Client: The target is bacterial 5-keto-D-gluconate-5-reductase, with this sequence: MLVNNAGIQRRHPFTEFPEQEWNDVIAVNQTAVFLVSQAVTRHMVERKAGKVINICSMQSELGRDTITPYAASKGAVKMLTRGMCVELARHNIQVNGIAPGYFKTEMTKALVEDEAFTAWLCKRTPAARWGDPQELIGAAVFLSSKASDFVNGHLLFVDGGMLVAV

My starting minibinder has 77 residues: SKREVLLLTIVNARRNFLSPKDTIEVARRMLRRMGVDPDSVDFTPEGFRKLVKEGRKVAKKYGQDEFNLAEIVRRRQ

Where does it sit?

Consultant: The structures and binding effects here are all computed, not measured. The binder's first two helices lie along the target helix that carries D24, A27, V28, T31, A32, L35 and H43. The binder also meets the target's N-terminal strand and the following loop, from M1 to R10, while its last helix rests near target I137, A140 and V141. We compare each design with the parent, meaning the best design so far.

Client: Is the V26L and Q64E variant a stronger binder than the starting design?

Consultant: No, it is predicted to be far weaker. Binder L26 keeps valine's contact with target L35 and adds V36, but binder R29 loses its hold on L35. Binder E64 retains the hydrogen bond to the target's G7 backbone and also touches A6. Crowding around L35 or the new negative charge could be responsible.

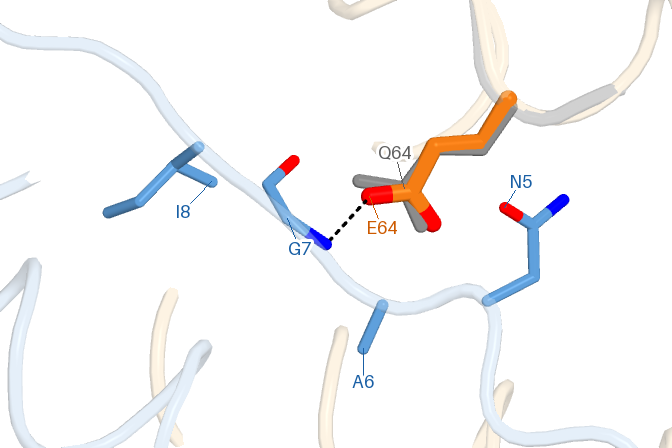
Binder swap Q64E beside target N5, A6, G7 and I8, with the old side chain gray, the new one orange and target residues blue. Each close-up shows one of several predicted models, with close polar atoms joined by dashes; the text goes by what most predictions agree on, which may be fewer bonds.

Client: Would M30I with R76N tighten or loosen the grip on the target?

Consultant: Loosen it, by prediction. Binder M30 spreads across target A27, T31, A32 and L35, whereas the shorter, branched isoleucine misses A27. Binder position 76 touches target V141 either way, so methionine's lost reach is the more visible suspect.

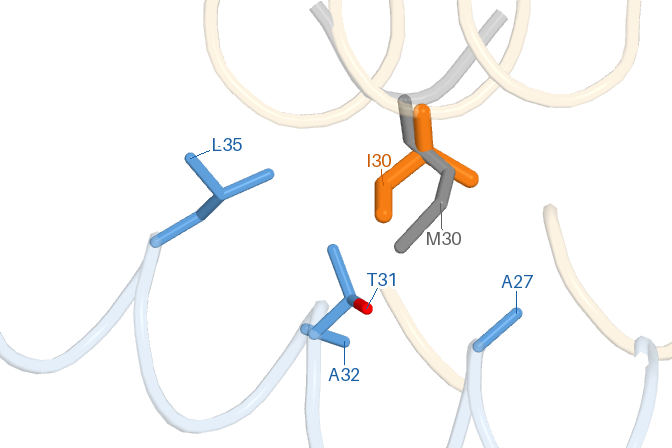
Binder swap M30I with target A27, T31, A32 and L35.

Client: Evaluate how A13W and Q64N affect this binder compared with the parent.

Consultant: The design is expected to underperform it badly. In the parent, binder A13 grazes target V36 and binder Q64 bonds to the target's G7 backbone. The variant cannot be placed reliably, so there are no new contacts to read. Tryptophan may simply be too large for alanine's space.

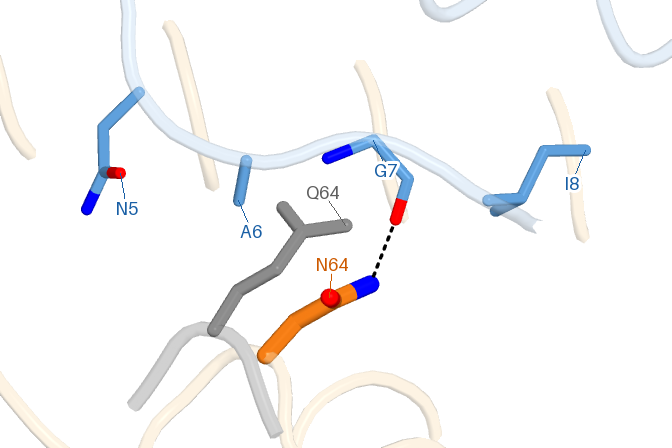
Binder swap Q64N near target N5, A6, G7 and I8.

Client: After A13Y and K61M, how well does this binder bind?

Consultant: Much less well than before, the predictions say. Binder Y13 lies against target A32 and V36 and bonds to the A32 backbone, but binder V5, L8 and T9 lose touch with target A27, V28 and A32, respectively. As with tryptophan, I suspect excess bulk, here prying the first helix away. K61M gives up only a faint contact with target M107.

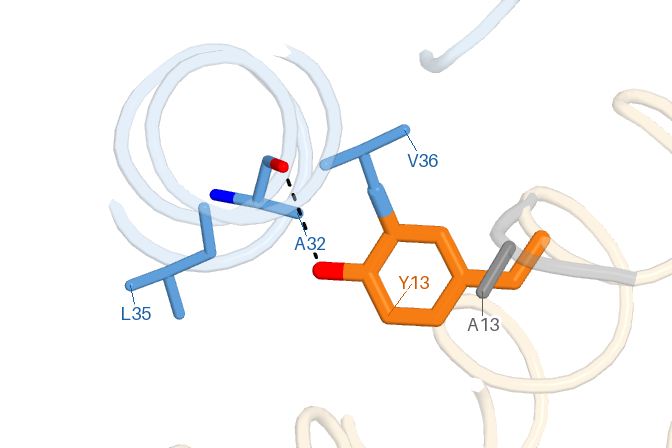
Binder swap A13Y beside target A32, L35 and V36.

Client: Can you tell me whether S1K with K2H damages the interface?

Consultant: Yes, predicted binding suffers. Binder H2 forms hydrogen bonds to target Q20 and D24, where lysine only brushed Q20. However, the backbone bond from binder S1 to target D24 disappears, and K1 finds no lasting partner. The new bonds at this exposed tip may not repay that loss.

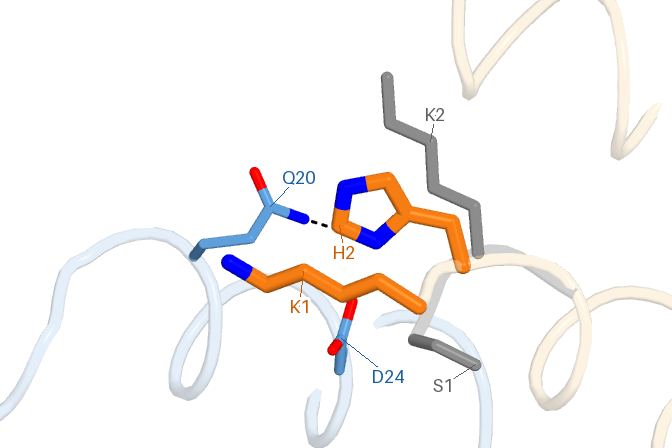
Binder swaps K2H and S1K with target Q20 and D24.

Client: In what direction, if any, would N12H and M34R move binding?

Consultant: Upward, by prediction, and this design becomes the parent. Binder H12 keeps asparagine's hydrogen bond to target N4, and its ring adds packing against N4, A6, V33 and V36. Binder M34 had no stable partner, but R34 forms a salt bridge with target D24, bonds to the N23 backbone and rests against A27. Either swap, or both, could supply the gain.

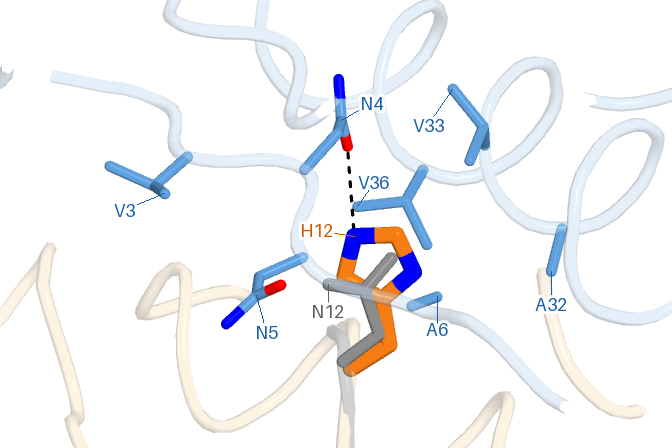
Binder swap N12H among target V3, N4, N5, A6, A32, V33 and V36.

Client: Is the D22E and R33M variant a stronger binder than this new parent?

Consultant: Yes, it is predicted to be stronger, so these swaps carry forward too. In that parent, binder D22 only skims target H43, while the longer glutamate makes a hydrogen bond to it. Binder M33 keeps arginine's contact with target T31 and adds L35, plausibly because an uncharged chain suits that greasy surface. Binder F67 also picks up target L136. The credit cannot be divided between the swaps.

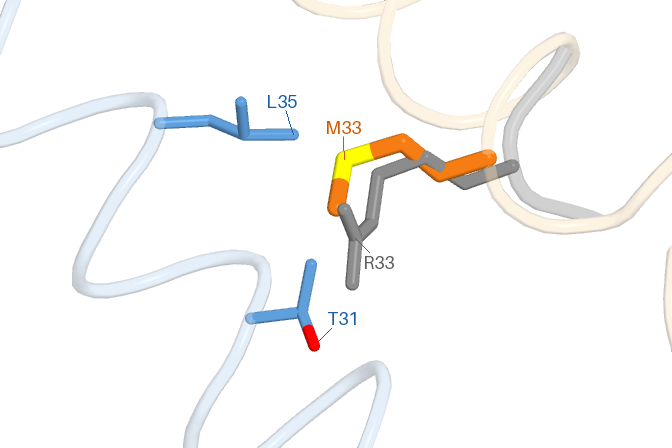
Binder swap R33M beside target T31 and L35.

Client: Would R14M with D65P tighten or loosen the grip?

Consultant: Neither, according to the predictions, so the parent stays. Binder position 14 has no regular partner either way. Binder P65 touches target N5, which aspartate did not, but binder Q64, E66 and F67 lose contacts with target G7, T105 and L136, respectively. This loop seems able to rearrange at little net cost.

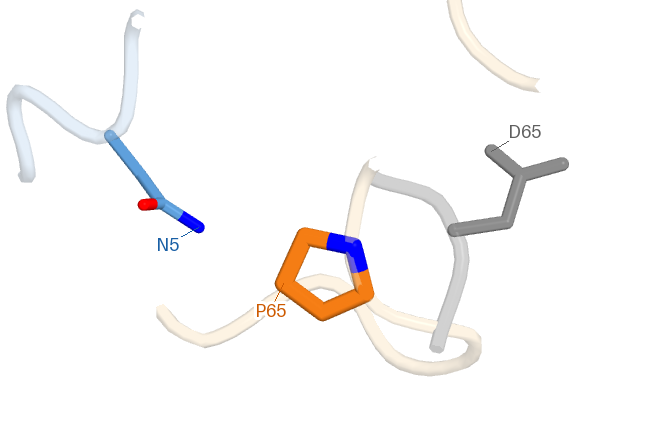
Binder swap D65P next to target N5.

Client: How do V5R and R29H affect it compared with the parent?

Consultant: The design should fall far short, as modelled. Binder R5 gains a salt bridge to target D24 but gives up valine's contact with V28. Binder H29 still touches target L35 but lacks arginine's hydrogen bond to Q38, and binder M30 slips off target A27 and T31. Removing the like charge near target R42 evidently does not make up for this.

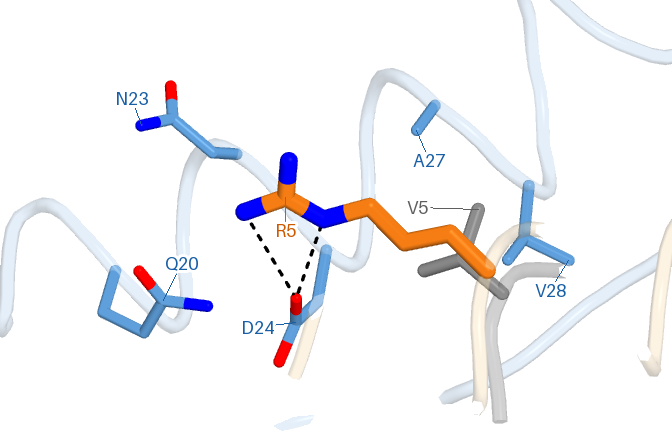
Binder swap V5R with target Q20, N23, D24, A27 and V28.

Client: After V36E and G47E, how well does it bind?

Consultant: Predicted binding is about the same, and the parent stays. Neither binder position makes lasting contact with the target before or after, so the new charges probably just face solvent.

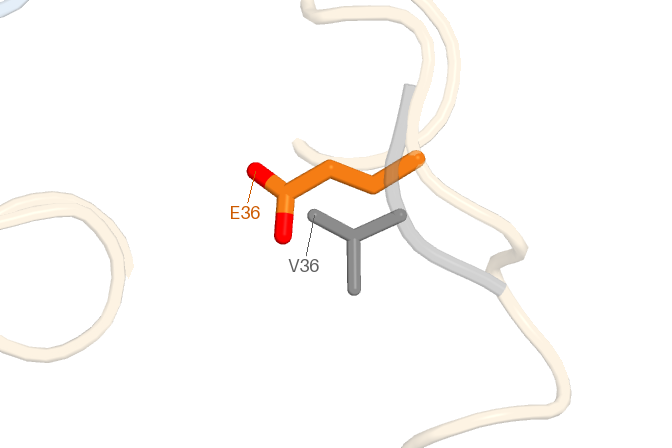
Binder swap V36E, with no target residue near enough to draw.

Client: Does V5A with K60Y damage the interface?

Consultant: No, binding is expected to hold, though the parent is not replaced. Binder V5 nestles against target D24, A27 and V28, whereas alanine only grazes the latter two. Binder T9 gains contact with target A32, which may compensate, and binder position 60 stays clear of the target. Binder R34 loses its bond to the target's N23 backbone, so that bond looks dispensable.

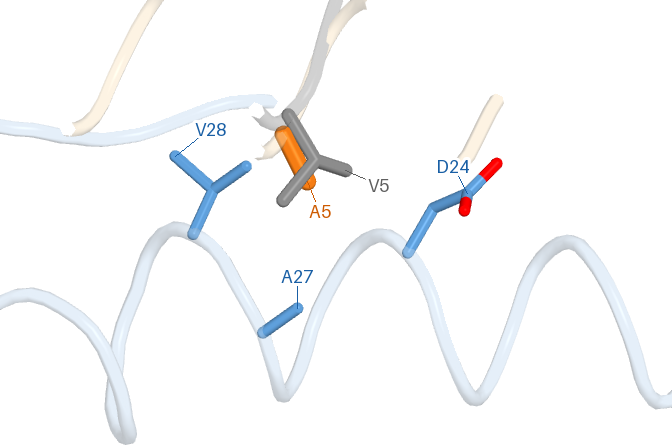
Binder swap V5A beside target D24, A27 and V28.

Client: Which way, if any, would V5K and K60D move binding?

Consultant: Sharply downward, by prediction. Binder K5 keeps valine's contacts and forms a salt bridge to target D24, but binder S1 and R34 lose their own bonds to D24. Binder D60 makes no steady contact, though its reversed charge could matter. Taken with the arginine and alanine designs, this suggests that position 5 tolerates shrinking better than a long, positive side chain.

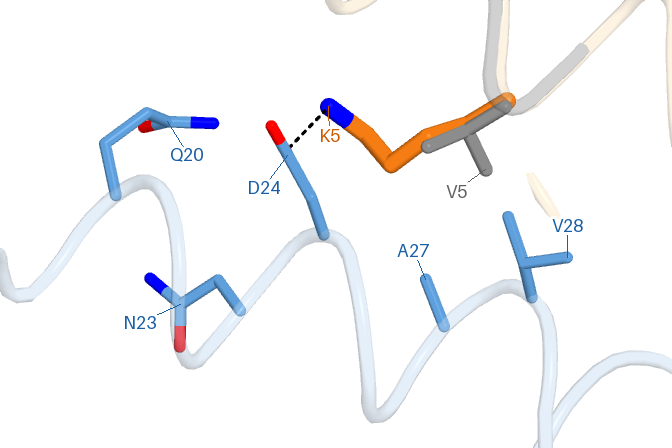
Binder swap V5K with target Q20, N23, D24, A27 and V28.

Client: Is the H12F and G63I variant stronger than the parent?

Consultant: No, its predicted binding is weaker. Binder F12 covers much the same surface as histidine but cannot hydrogen-bond to target N4, which may be the cost. Binder position 63 trades a faint contact with target M107 for one with N5, while binder Y62 and Q64 lose their bonds to target R10 and G7. Replacing a flexible loop glycine could therefore contribute as well.

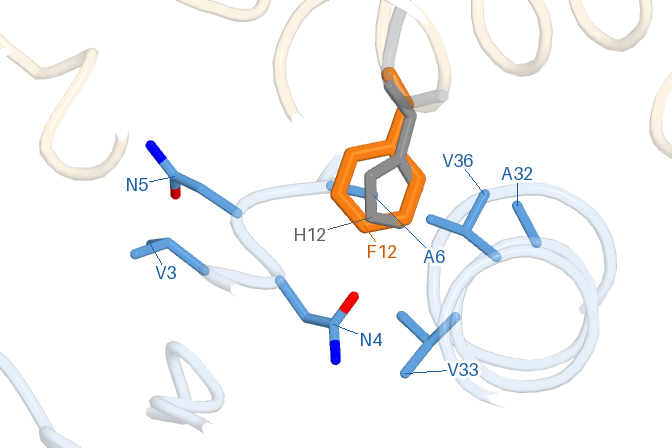
Binder swap H12F among target V3, N4, N5, A6, A32, V33 and V36.

Client: Would N16R with L18H tighten or loosen the grip?

Consultant: Loosen it greatly, in the predictions. Binder R16 preserves asparagine's contact with target L2 and its bond to the V3 backbone, and adds V36. Binder H18 abandons the target's A39 and V40, which leucine covered, although binder F17 moves onto them. Both swaps bring more polar or charged groups to a hydrophobic patch, a plausible reason for the drop.

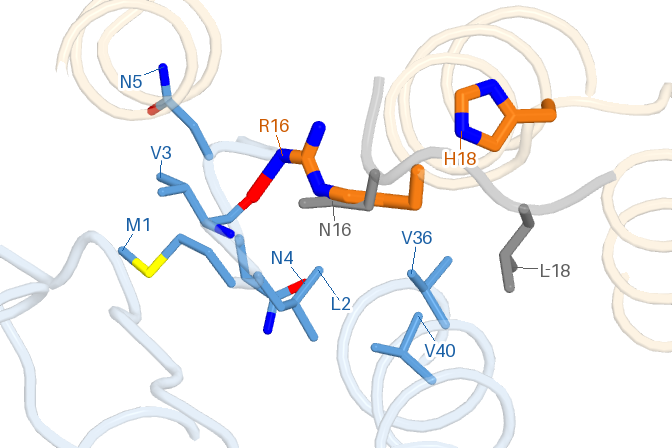
Binder swaps N16R and L18H near target M1, L2, V3, N4, N5, V36 and V40.

Client: Evaluate V26Y and M30N against the parent.

Consultant: The design is predicted to do far worse. Binder Y26 keeps target L35, adds A39 and bonds to R42. Yet binder N30 retains only L35 from methionine's patch, leaving target A27, T31 and A32. Together with the earlier isoleucine and leucine designs, this points to a long, nonpolar chain at binder position 30 and perhaps limited room at 26.

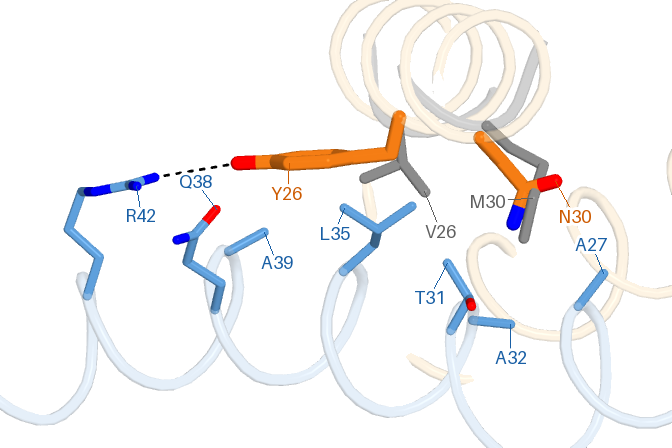
Binder swaps M30N and V26Y with target A27, T31, A32, L35, Q38, A39 and R42.

Client: How well does it bind after L8F and R76Y?

Consultant: About as well as before, by prediction, so the parent stands. Binder F8 keeps leucine's contact with target V28 and reaches target I8, while binder Y62 loses both that residue and its bond to target R10. Binder Y76 settles on target V141, where the parent's arginine only brushes I137. The gains and losses seem to cancel.

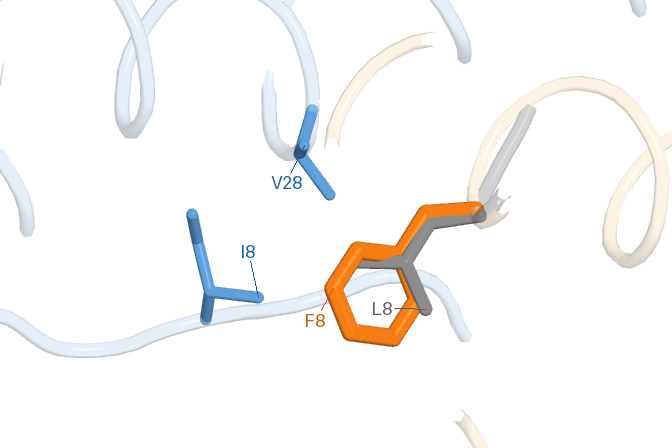
Binder swap L8F beside target I8 and V28.

Client: Can you tell me whether S1Y with R29Y damages the interface?

Consultant: Yes, predicted binding suffers heavily. Binder Y1 loses the backbone bond to target D24, although binder K2 gains a salt bridge there. Binder Y29 stays against target L35 but, like histidine earlier, lacks the bond to Q38. Binder M30 and M33 also lose target A32 and L35, respectively. A rigid ring may fit poorly where arginine can bend, but the two swaps cannot be separated.

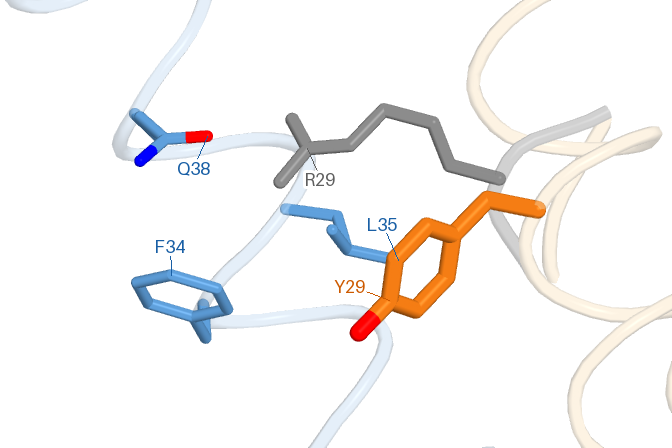
Binder swap R29Y with target F34, L35 and Q38.

Client: Which design comes out best overall?

Consultant: The one carrying N12H, M34R, D22E and R33M. It is predicted to bind far better than the start, with a confidently modelled interface. Its sequence is: SKREVLLLTIVHARRNFLSPKETIEVARRMLRMRGVDPDSVDFTPEGFRKLVKEGRKVAKKYGQDEFNLAEIVRRRQ

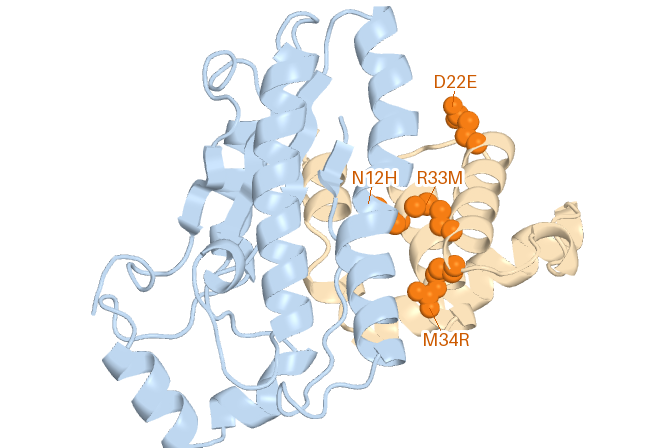
The whole final complex, with the target pale blue, the binder pale orange and side chains that differ from the start as orange spheres.

Client: So what does this target want from a binder?

Consultant: The swaps came in pairs, so preferences at single positions remain inferences. The predictions favor nonpolar coverage of the target helix from A27 to V40, with flexible methionines at binder positions 30 and 33, valine at 26 and leucine at 18. Around that core they favor polar partners with the right reach: binder H12, which both packs and bonds to target N4, E22 for target H43, R29 for target Q38, and R34 and the S1 backbone for target D24.

They also favor keeping binder positions 5 and 13 small. Avoid long, positive chains at 5, large rings at 13, rings at 29, polar replacements at 18 and shorter chains at 30. A new hydrogen bond or salt bridge offers little predicted benefit when it comes with the loss of neighboring contacts.